Nanobody mutations against a bacterial cupin domain-containing protein

The target, a cupin domain-containing protein: MGSLHRFTGEKGDFEWEDVEAEAYDSPGVRAVSVRWLIGPQEGAGHFAMRYFEIEPGGETPLDSHEHDHGVMVLRGKGRVLVGDDSVDVSFGDMIYVSPREEHRFKCLGQEPFGFLCVIPSKRDTHE

The starting nanobody: QVQLVESGGGLVQAGGSLRLSCAASGSNIRVMQMGWYRQAPGKQRELVAVITSRGKIKYADSVEGRSTISSDNAKNTVYLQLSSLKPEDTAVYYCNAIVIFRDNPADYYEYWGQGTQVTVSS

Predicted complex (target, then binder):
Amino acid sequence: MGSLHRFTGEKGDFEWEDVEAEAYDSPGVRAVSVRWLIGPQEGAGHFAMRYFEIEPGGETPLDSHEHDHGVMVLRGKGRVLVGDDSVDVSFGDMIYVSPREEHRFKCLGQEPFGFLCVIPSKRDTHE
Amino acid sequence: QVQLVESGGGLVQAGGSLRLSCAASGSNIRVMQMGWYRQAPGKQRELVAVITSRGKIKYADSVEGRSTISSDNAKNTVYLQLSSLKPEDTAVYYCNAIVIFRDNPADYYEYWGQGTQVTVSS
């Protein structure tokens, strides 16, 4: 067995064993944290999986990358800007962000907006 | 720019011990995850040991009980003590550092040393 991070959180407080939250500390970004669930620390060579959590009133930076993203909403409700589209999403919704497509995730309502984000690994040099 | 320099490799008889060192520059090891990987000829690079910035340690099964990773923050250096060495431990050993900066914690930077050869003779 490679690595296991047991979910140790409760409703309203998501945590995984041996996974730390990393909060943004930059101008214009507030109330956003990232947990690297599967990535280089586990030796993953082809993909990474991160859990983002956005508190009420918060949002991620407007961003774009050479790689794509696969996103699944795990809690709360959010508004997602993807390219020219702005859509509201909730538990179970799947979002695909194409390479170089601008995107931003914003928390709606009073519950934190949490989603799983899958990206290619930087170590993956073959595609 | 982080730079990593390994030392301490060499030729050792089976059953012997070695201590590998990884001197880091350009950033403080206290804010990095530091690790050791190894690559034997014809094989893929594999994890040996890692120590997180918060001090959590993990070992690969193949070296658990025979290796100790530690750090010296004052010298900005991470160590790998290998004992009860076997011919199967022969490989190039690489130091690795991973840094997540708080201005963009959704990304990381990864650095590798040039490697140090460990050869275990029977």

The site centred on target W36 and P40. The binder's CDR3 lay across both, reaching target E22 to S26, R50, F52, K122 and R123, while CDR1 touched target Q41 and CDR2 met target S3, D18 and E20. Numbering is sequential along each chain and follows no antibody scheme. All structures were modelled, and every effect on binding was predicted from them rather than measured. Each mutant was made from the template, the best design up to that point.

A106G removed the methyl group of a CDR3 alanine that rested against target F52 and hydrogen-bonded through its backbone to target R50. Relative to the template, predicted binding deteriorated sharply. The mutant could not be placed reliably on the target. Glycine probably gave up a nonpolar contact and made the loop more flexible.

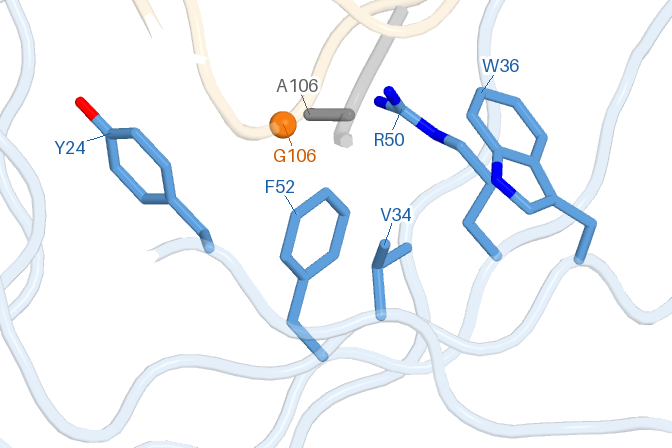
A106G beside target Y24, V34, W36, R50 and F52, with the old side chain in gray, the new residue in orange and the target's residues in blue. The close-ups each come from a single predicted structure, whose polar contacts are dashed; a bond that most other predictions lack is treated as absent in the text.

D103G replaced a CDR3 aspartate whose backbone hydrogen-bonded to target S26. Computed affinity following the mutation turned out lower. No dependable pose emerged. Since glycine can make the same backbone bond, added loop flexibility was a plausible cause.

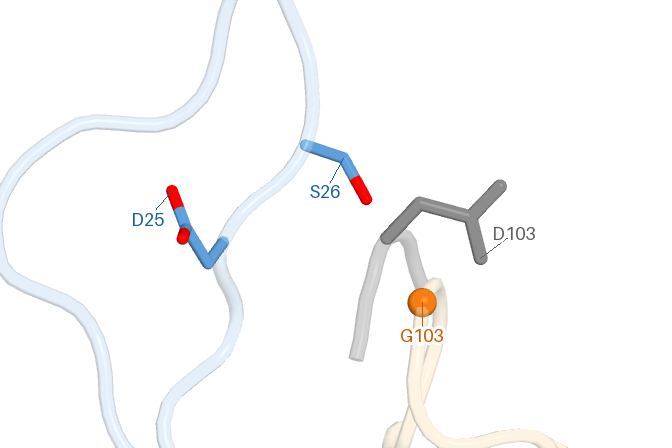
D103G beside target D25 and S26.

K58Y put an aromatic ring in place of a CDR2 lysine that hydrogen-bonded to target S3. Grafting it onto the template loosened the predicted grip on the target. The pose was too uncertain to show new contacts, but a rigid ring may have fitted this polar spot less easily than a flexible amine.

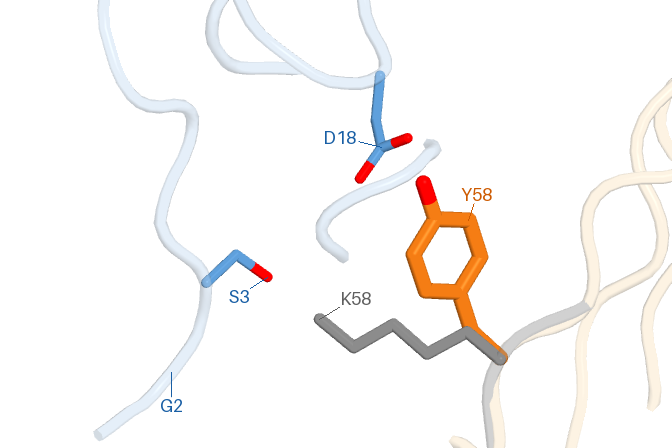
K58Y laid onto the template's pose, near target G2, S3 and D18.

N104H changed a CDR3 asparagine that only grazed target Y24. Introduced into the binder, it gave a greatly improved predicted affinity, and this mutant became the template. H104 packed against target Y24, and the pose shifted. Binder R30 gained packing and a salt bridge with target E22, and binder M32 reached target W36, while binder Q33 lost its packing against target Q41 and binder K56 its packing and salt bridge with target D18. The imidazole likely offered the tyrosine a broader face, though the benefit may have come as much from the rearranged interface.

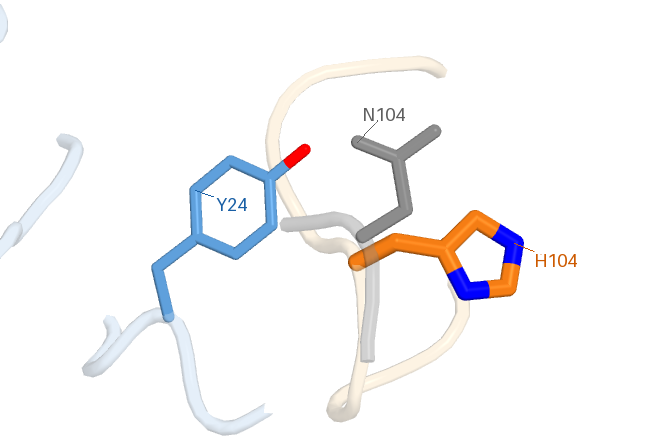
N104H beside target Y24.

M32F exchanged a CDR1 methionine that lay against target W36, P40 and Q41. The variant was predicted to enhance affinity, so the template now carried M32F/N104H. F32 touched the same target residues, and its flat, stiffer side chain probably suited the tryptophan and proline rings better. Binder R102 regained a backbone hydrogen bond to target D25. Binder H104 and A106 ceased to pack against target Y24, and binder D107 lost its salt bridge to target K122, suggesting that those contacts were dispensable.

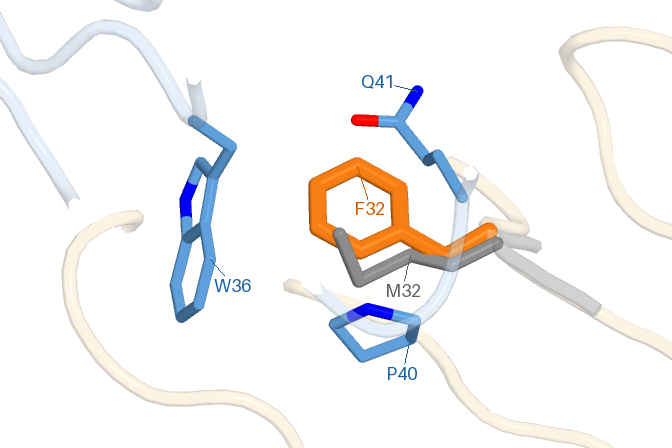
M32F beside target W36, P40 and Q41.

R54E reversed the charge of a CDR2 arginine that by now sat against target H5, V19, Q41 and E42. It formed a salt bridge with E42 and hydrogen bonds to H5, Q41 and the target's W36 backbone. Against the template, modelled binding deteriorated severely. E54 kept the bond to target H5 and some packing, but brought a negative charge close to target E42, and binder S53 and K56 lost contacts too. Repulsion in place of attraction probably added to the cost of the missing hydrogen bonds.

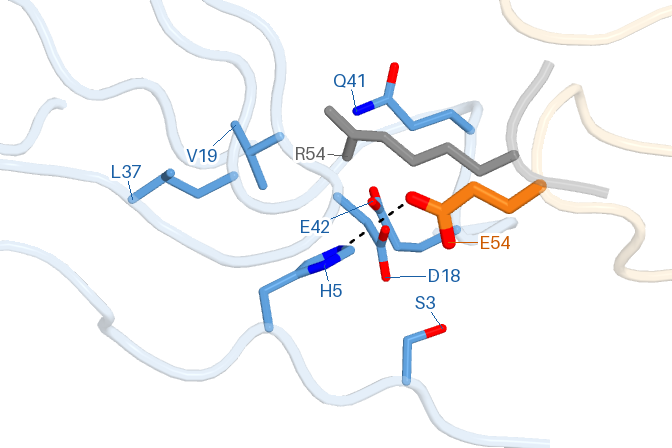
R54E among target H5, V19, Q41 and E42.

Y108H shrank a CDR3 tyrosine that nestled against target W36, P40 and K122 and was also hydrogen-bonded to K122. Expected affinity after this mutation came out far lower. Modelling gave no trustworthy pose. The smaller, more polar ring presumably could not cover the same nonpolar surface.

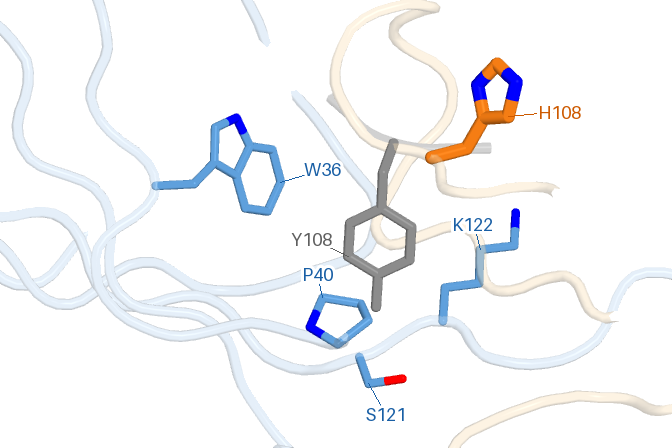
Y108H beside target W36, P40, S121 and K122.

A106P placed proline at the CDR3 alanine, which still touched target F52 and bonded through its backbone to target R50. Adding it to the template greatly loosened the computed grip. Yet P106 kept both contacts and also reached target Y24, V34 and W36, while binder Y108 gained contacts with target Q41 and A48. Elsewhere, binder F32 left target P40, and binder Y37 and S53 lost hydrogen bonds to target R123 and Q41, respectively. The local contacts did not explain the result. Proline may have forced a loop shape that seated the rest of the binder poorly.

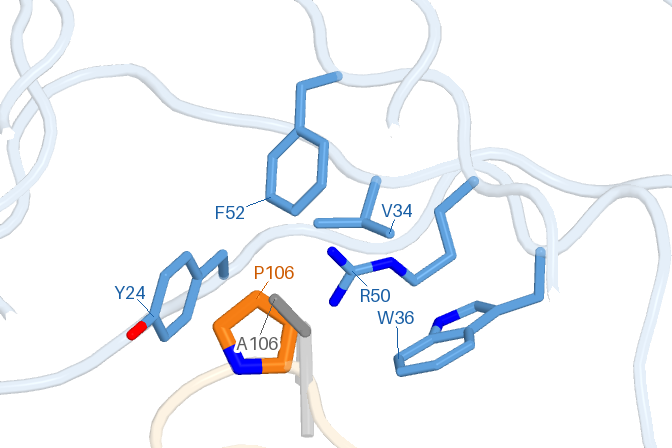
A106P beside target Y24, V34, W36, R50 and F52.

R54Y substituted tyrosine for the CDR2 arginine bonded to target H5, W36, Q41 and E42. In the binder, it gave a badly compromised predicted affinity. Y54 leaned on target H5, Q41 and E42 and hydrogen-bonded to the target's D18 backbone, but the salt bridge and the arginine's hydrogen bonds were gone, as was binder K56's packing against target E42. Bulk and a hydroxyl apparently could not replace a charged group that donates bonds in several directions.

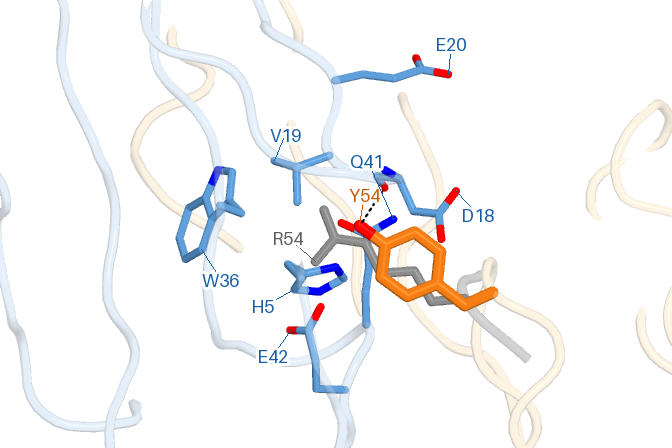
R54Y among target H5, D18, Q41 and E42.

D103N neutralized the CDR3 aspartate, which in this template rested against target S26. The variant was predicted to roughly preserve affinity and was not carried forward. N103 only brushed target Y24, D25 and S26, while binder H104 recovered its packing against target Y24 and hydrogen-bonded to target D63. The charge at binder position 103 seemed unnecessary.

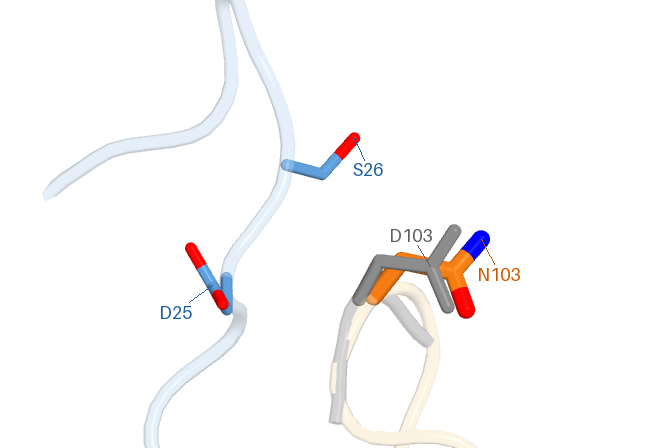
D103N beside target D25 and S26.

R54F set a nonpolar ring where the CDR2 arginine paired with target E42 and bonded to target H5, W36 and Q41. Compared with the template, predicted binding fell steeply. No reliable pose was found. Phenylalanine can supply neither the charge nor the side-chain hydrogen bonds, which again pointed to the arginine's polar network as the feature that mattered.

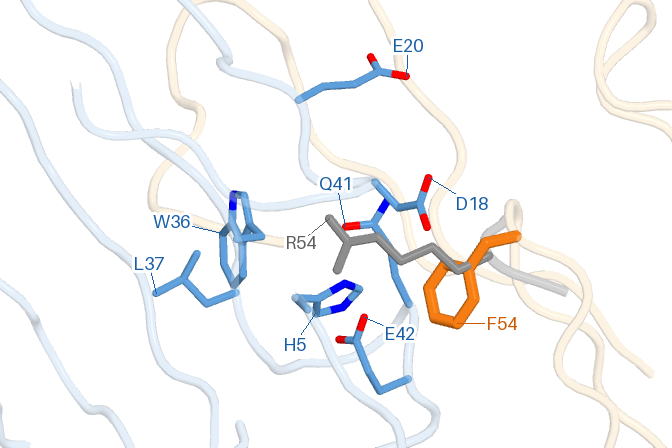
R54F laid onto the template's pose, near target H5, W36, Q41 and E42.

R30V removed a CDR1 arginine that formed salt bridges with target E20 and E22. Computed affinity afterwards turned out about unchanged, and the template was kept. V30 scarcely reached target E22, and binder D103 gained a backbone hydrogen bond to target S26. The salt bridges may have been worth little overall, as often happens when water competes for the charges.

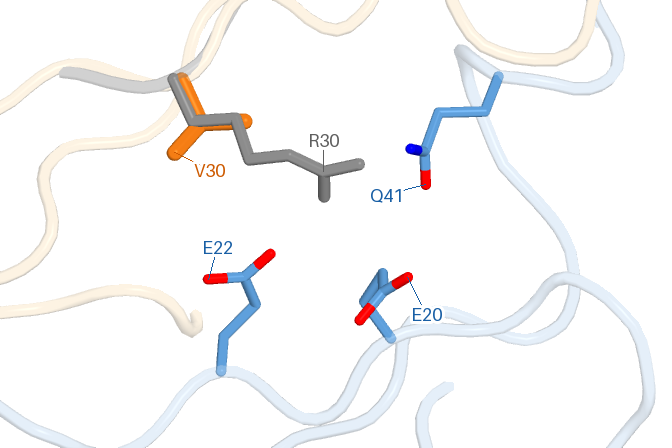
R30V beside target E20, E22 and Q41.

D107S replaced a CDR3 aspartate that sat near the like charge of target D63. Placing it on the template left the modelled grip much as it was, and it was not retained. S107 made only glancing contact with target W36 and H65, and the backbone of binder D103 bonded to target S26. The repulsion had probably been mild, leaving little to gain from its removal.

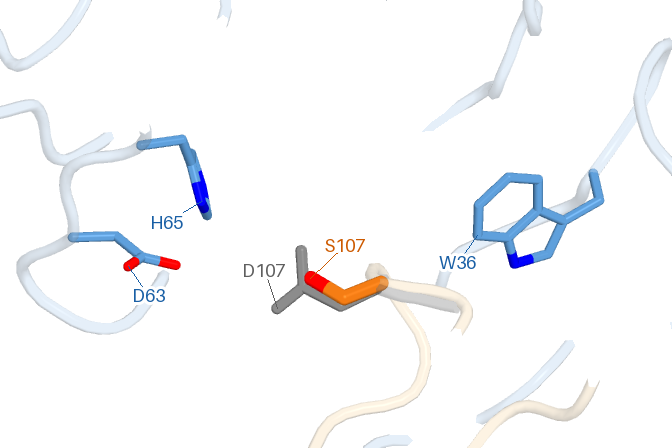
D107S beside target W36, D63 and H65.

Y108D put a short acid in place of the CDR3 tyrosine that covered target W36, P40 and K122. Once introduced, it gave a severely compromised predicted affinity. D108 held no lasting contact with the target, and the binder adopted a different pose. Together with Y108H, this suggested that the large aromatic ring anchored the loop.

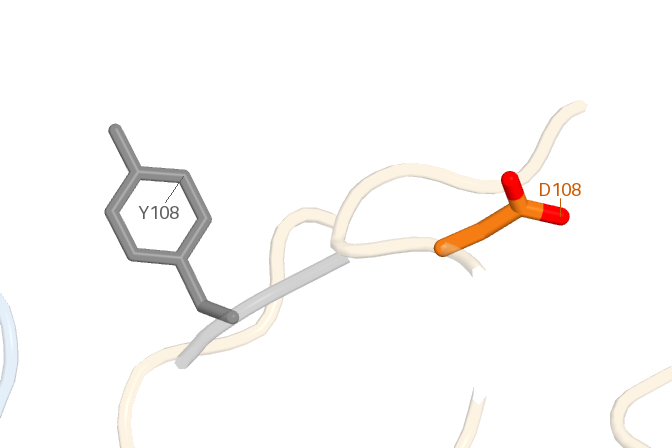
Y108D, with the template binder laid onto the mutant's pose.

R30H swapped histidine for the CDR1 arginine paired with target E20 and E22. The prediction classed this variant as roughly affinity-preserving, and the template stood. H30 hydrogen-bonded to target E22 in place of the salt bridges. Because valine had done about as well, that bond was probably also of little consequence.

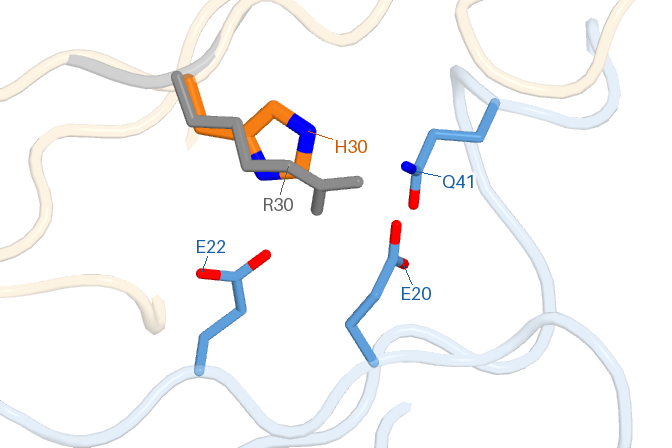
R30H beside target E20, E22 and Q41.

D103S shortened the CDR3 aspartate lying against target S26. Relative to the template, predicted binding remained essentially unchanged, and the mutation was not adopted. S103 hydrogen-bonded through its backbone to target S26, and binder N28 gained a bond to target D25. Tolerance of serine and asparagine fitted the idea that glycine had made the loop too mobile, although glycine was tried on an earlier template.

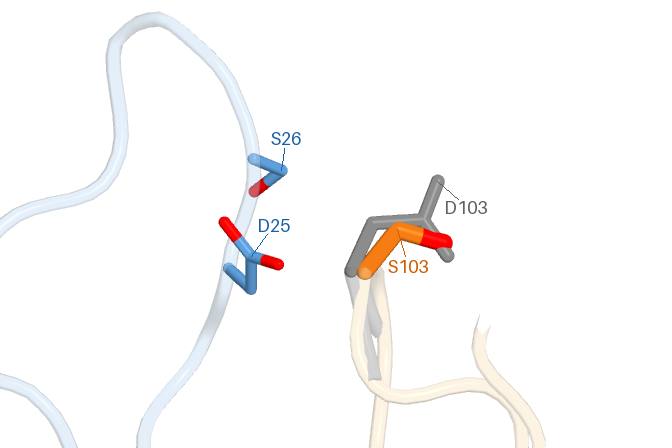
D103S beside target D25 and S26.

The best design overall was M32F/N104H, which had a confidently modelled interface and was predicted to bind far better than the starting nanobody.

Its sequence: QVQLVESGGGLVQAGGSLRLSCAASGSNIRVFQMGWYRQAPGKQRELVAVITSRGKIKYADSVEGRSTISSDNAKNTVYLQLSSLKPEDTAVYYCNAIVIFRDHPADYYEYWGQGTQVTVSS

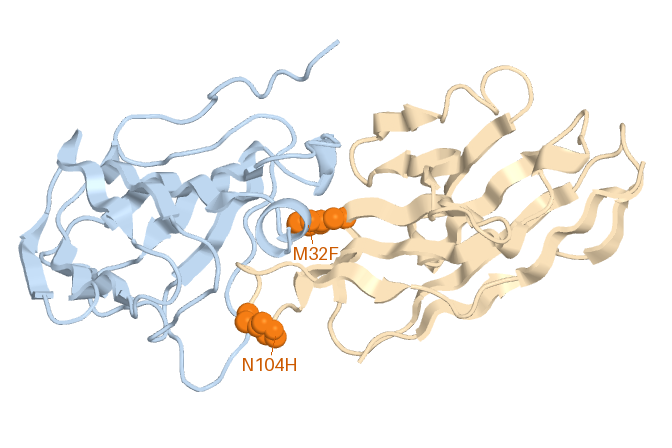
The whole final complex, with the target in pale blue, the binder in pale orange and the side chains of binder F32 and H104 as orange spheres.

The predictions favored a binder that covered target W36 and P40 with large aromatic side chains, F32 and Y108, alongside its unmutated I98, I100 and P105. They also favored arginine at binder position 54, where it paired with target E42 and bonded to target H5, Q41 and the W36 backbone. Within CDR3, alanine was preferred at 106 and histidine at 104, though the histidine's packing against target Y24 did not persist in the final design. Binder positions 30, 103 and 107 each accepted uncharged replacements and looked like the freest places to vary. The changes to avoid, by these predictions, were glycine at binder 103 or 106, proline at 106, an acidic or aromatic residue at 54, a smaller polar residue at 108 and, at least in the starting design, tyrosine at 58.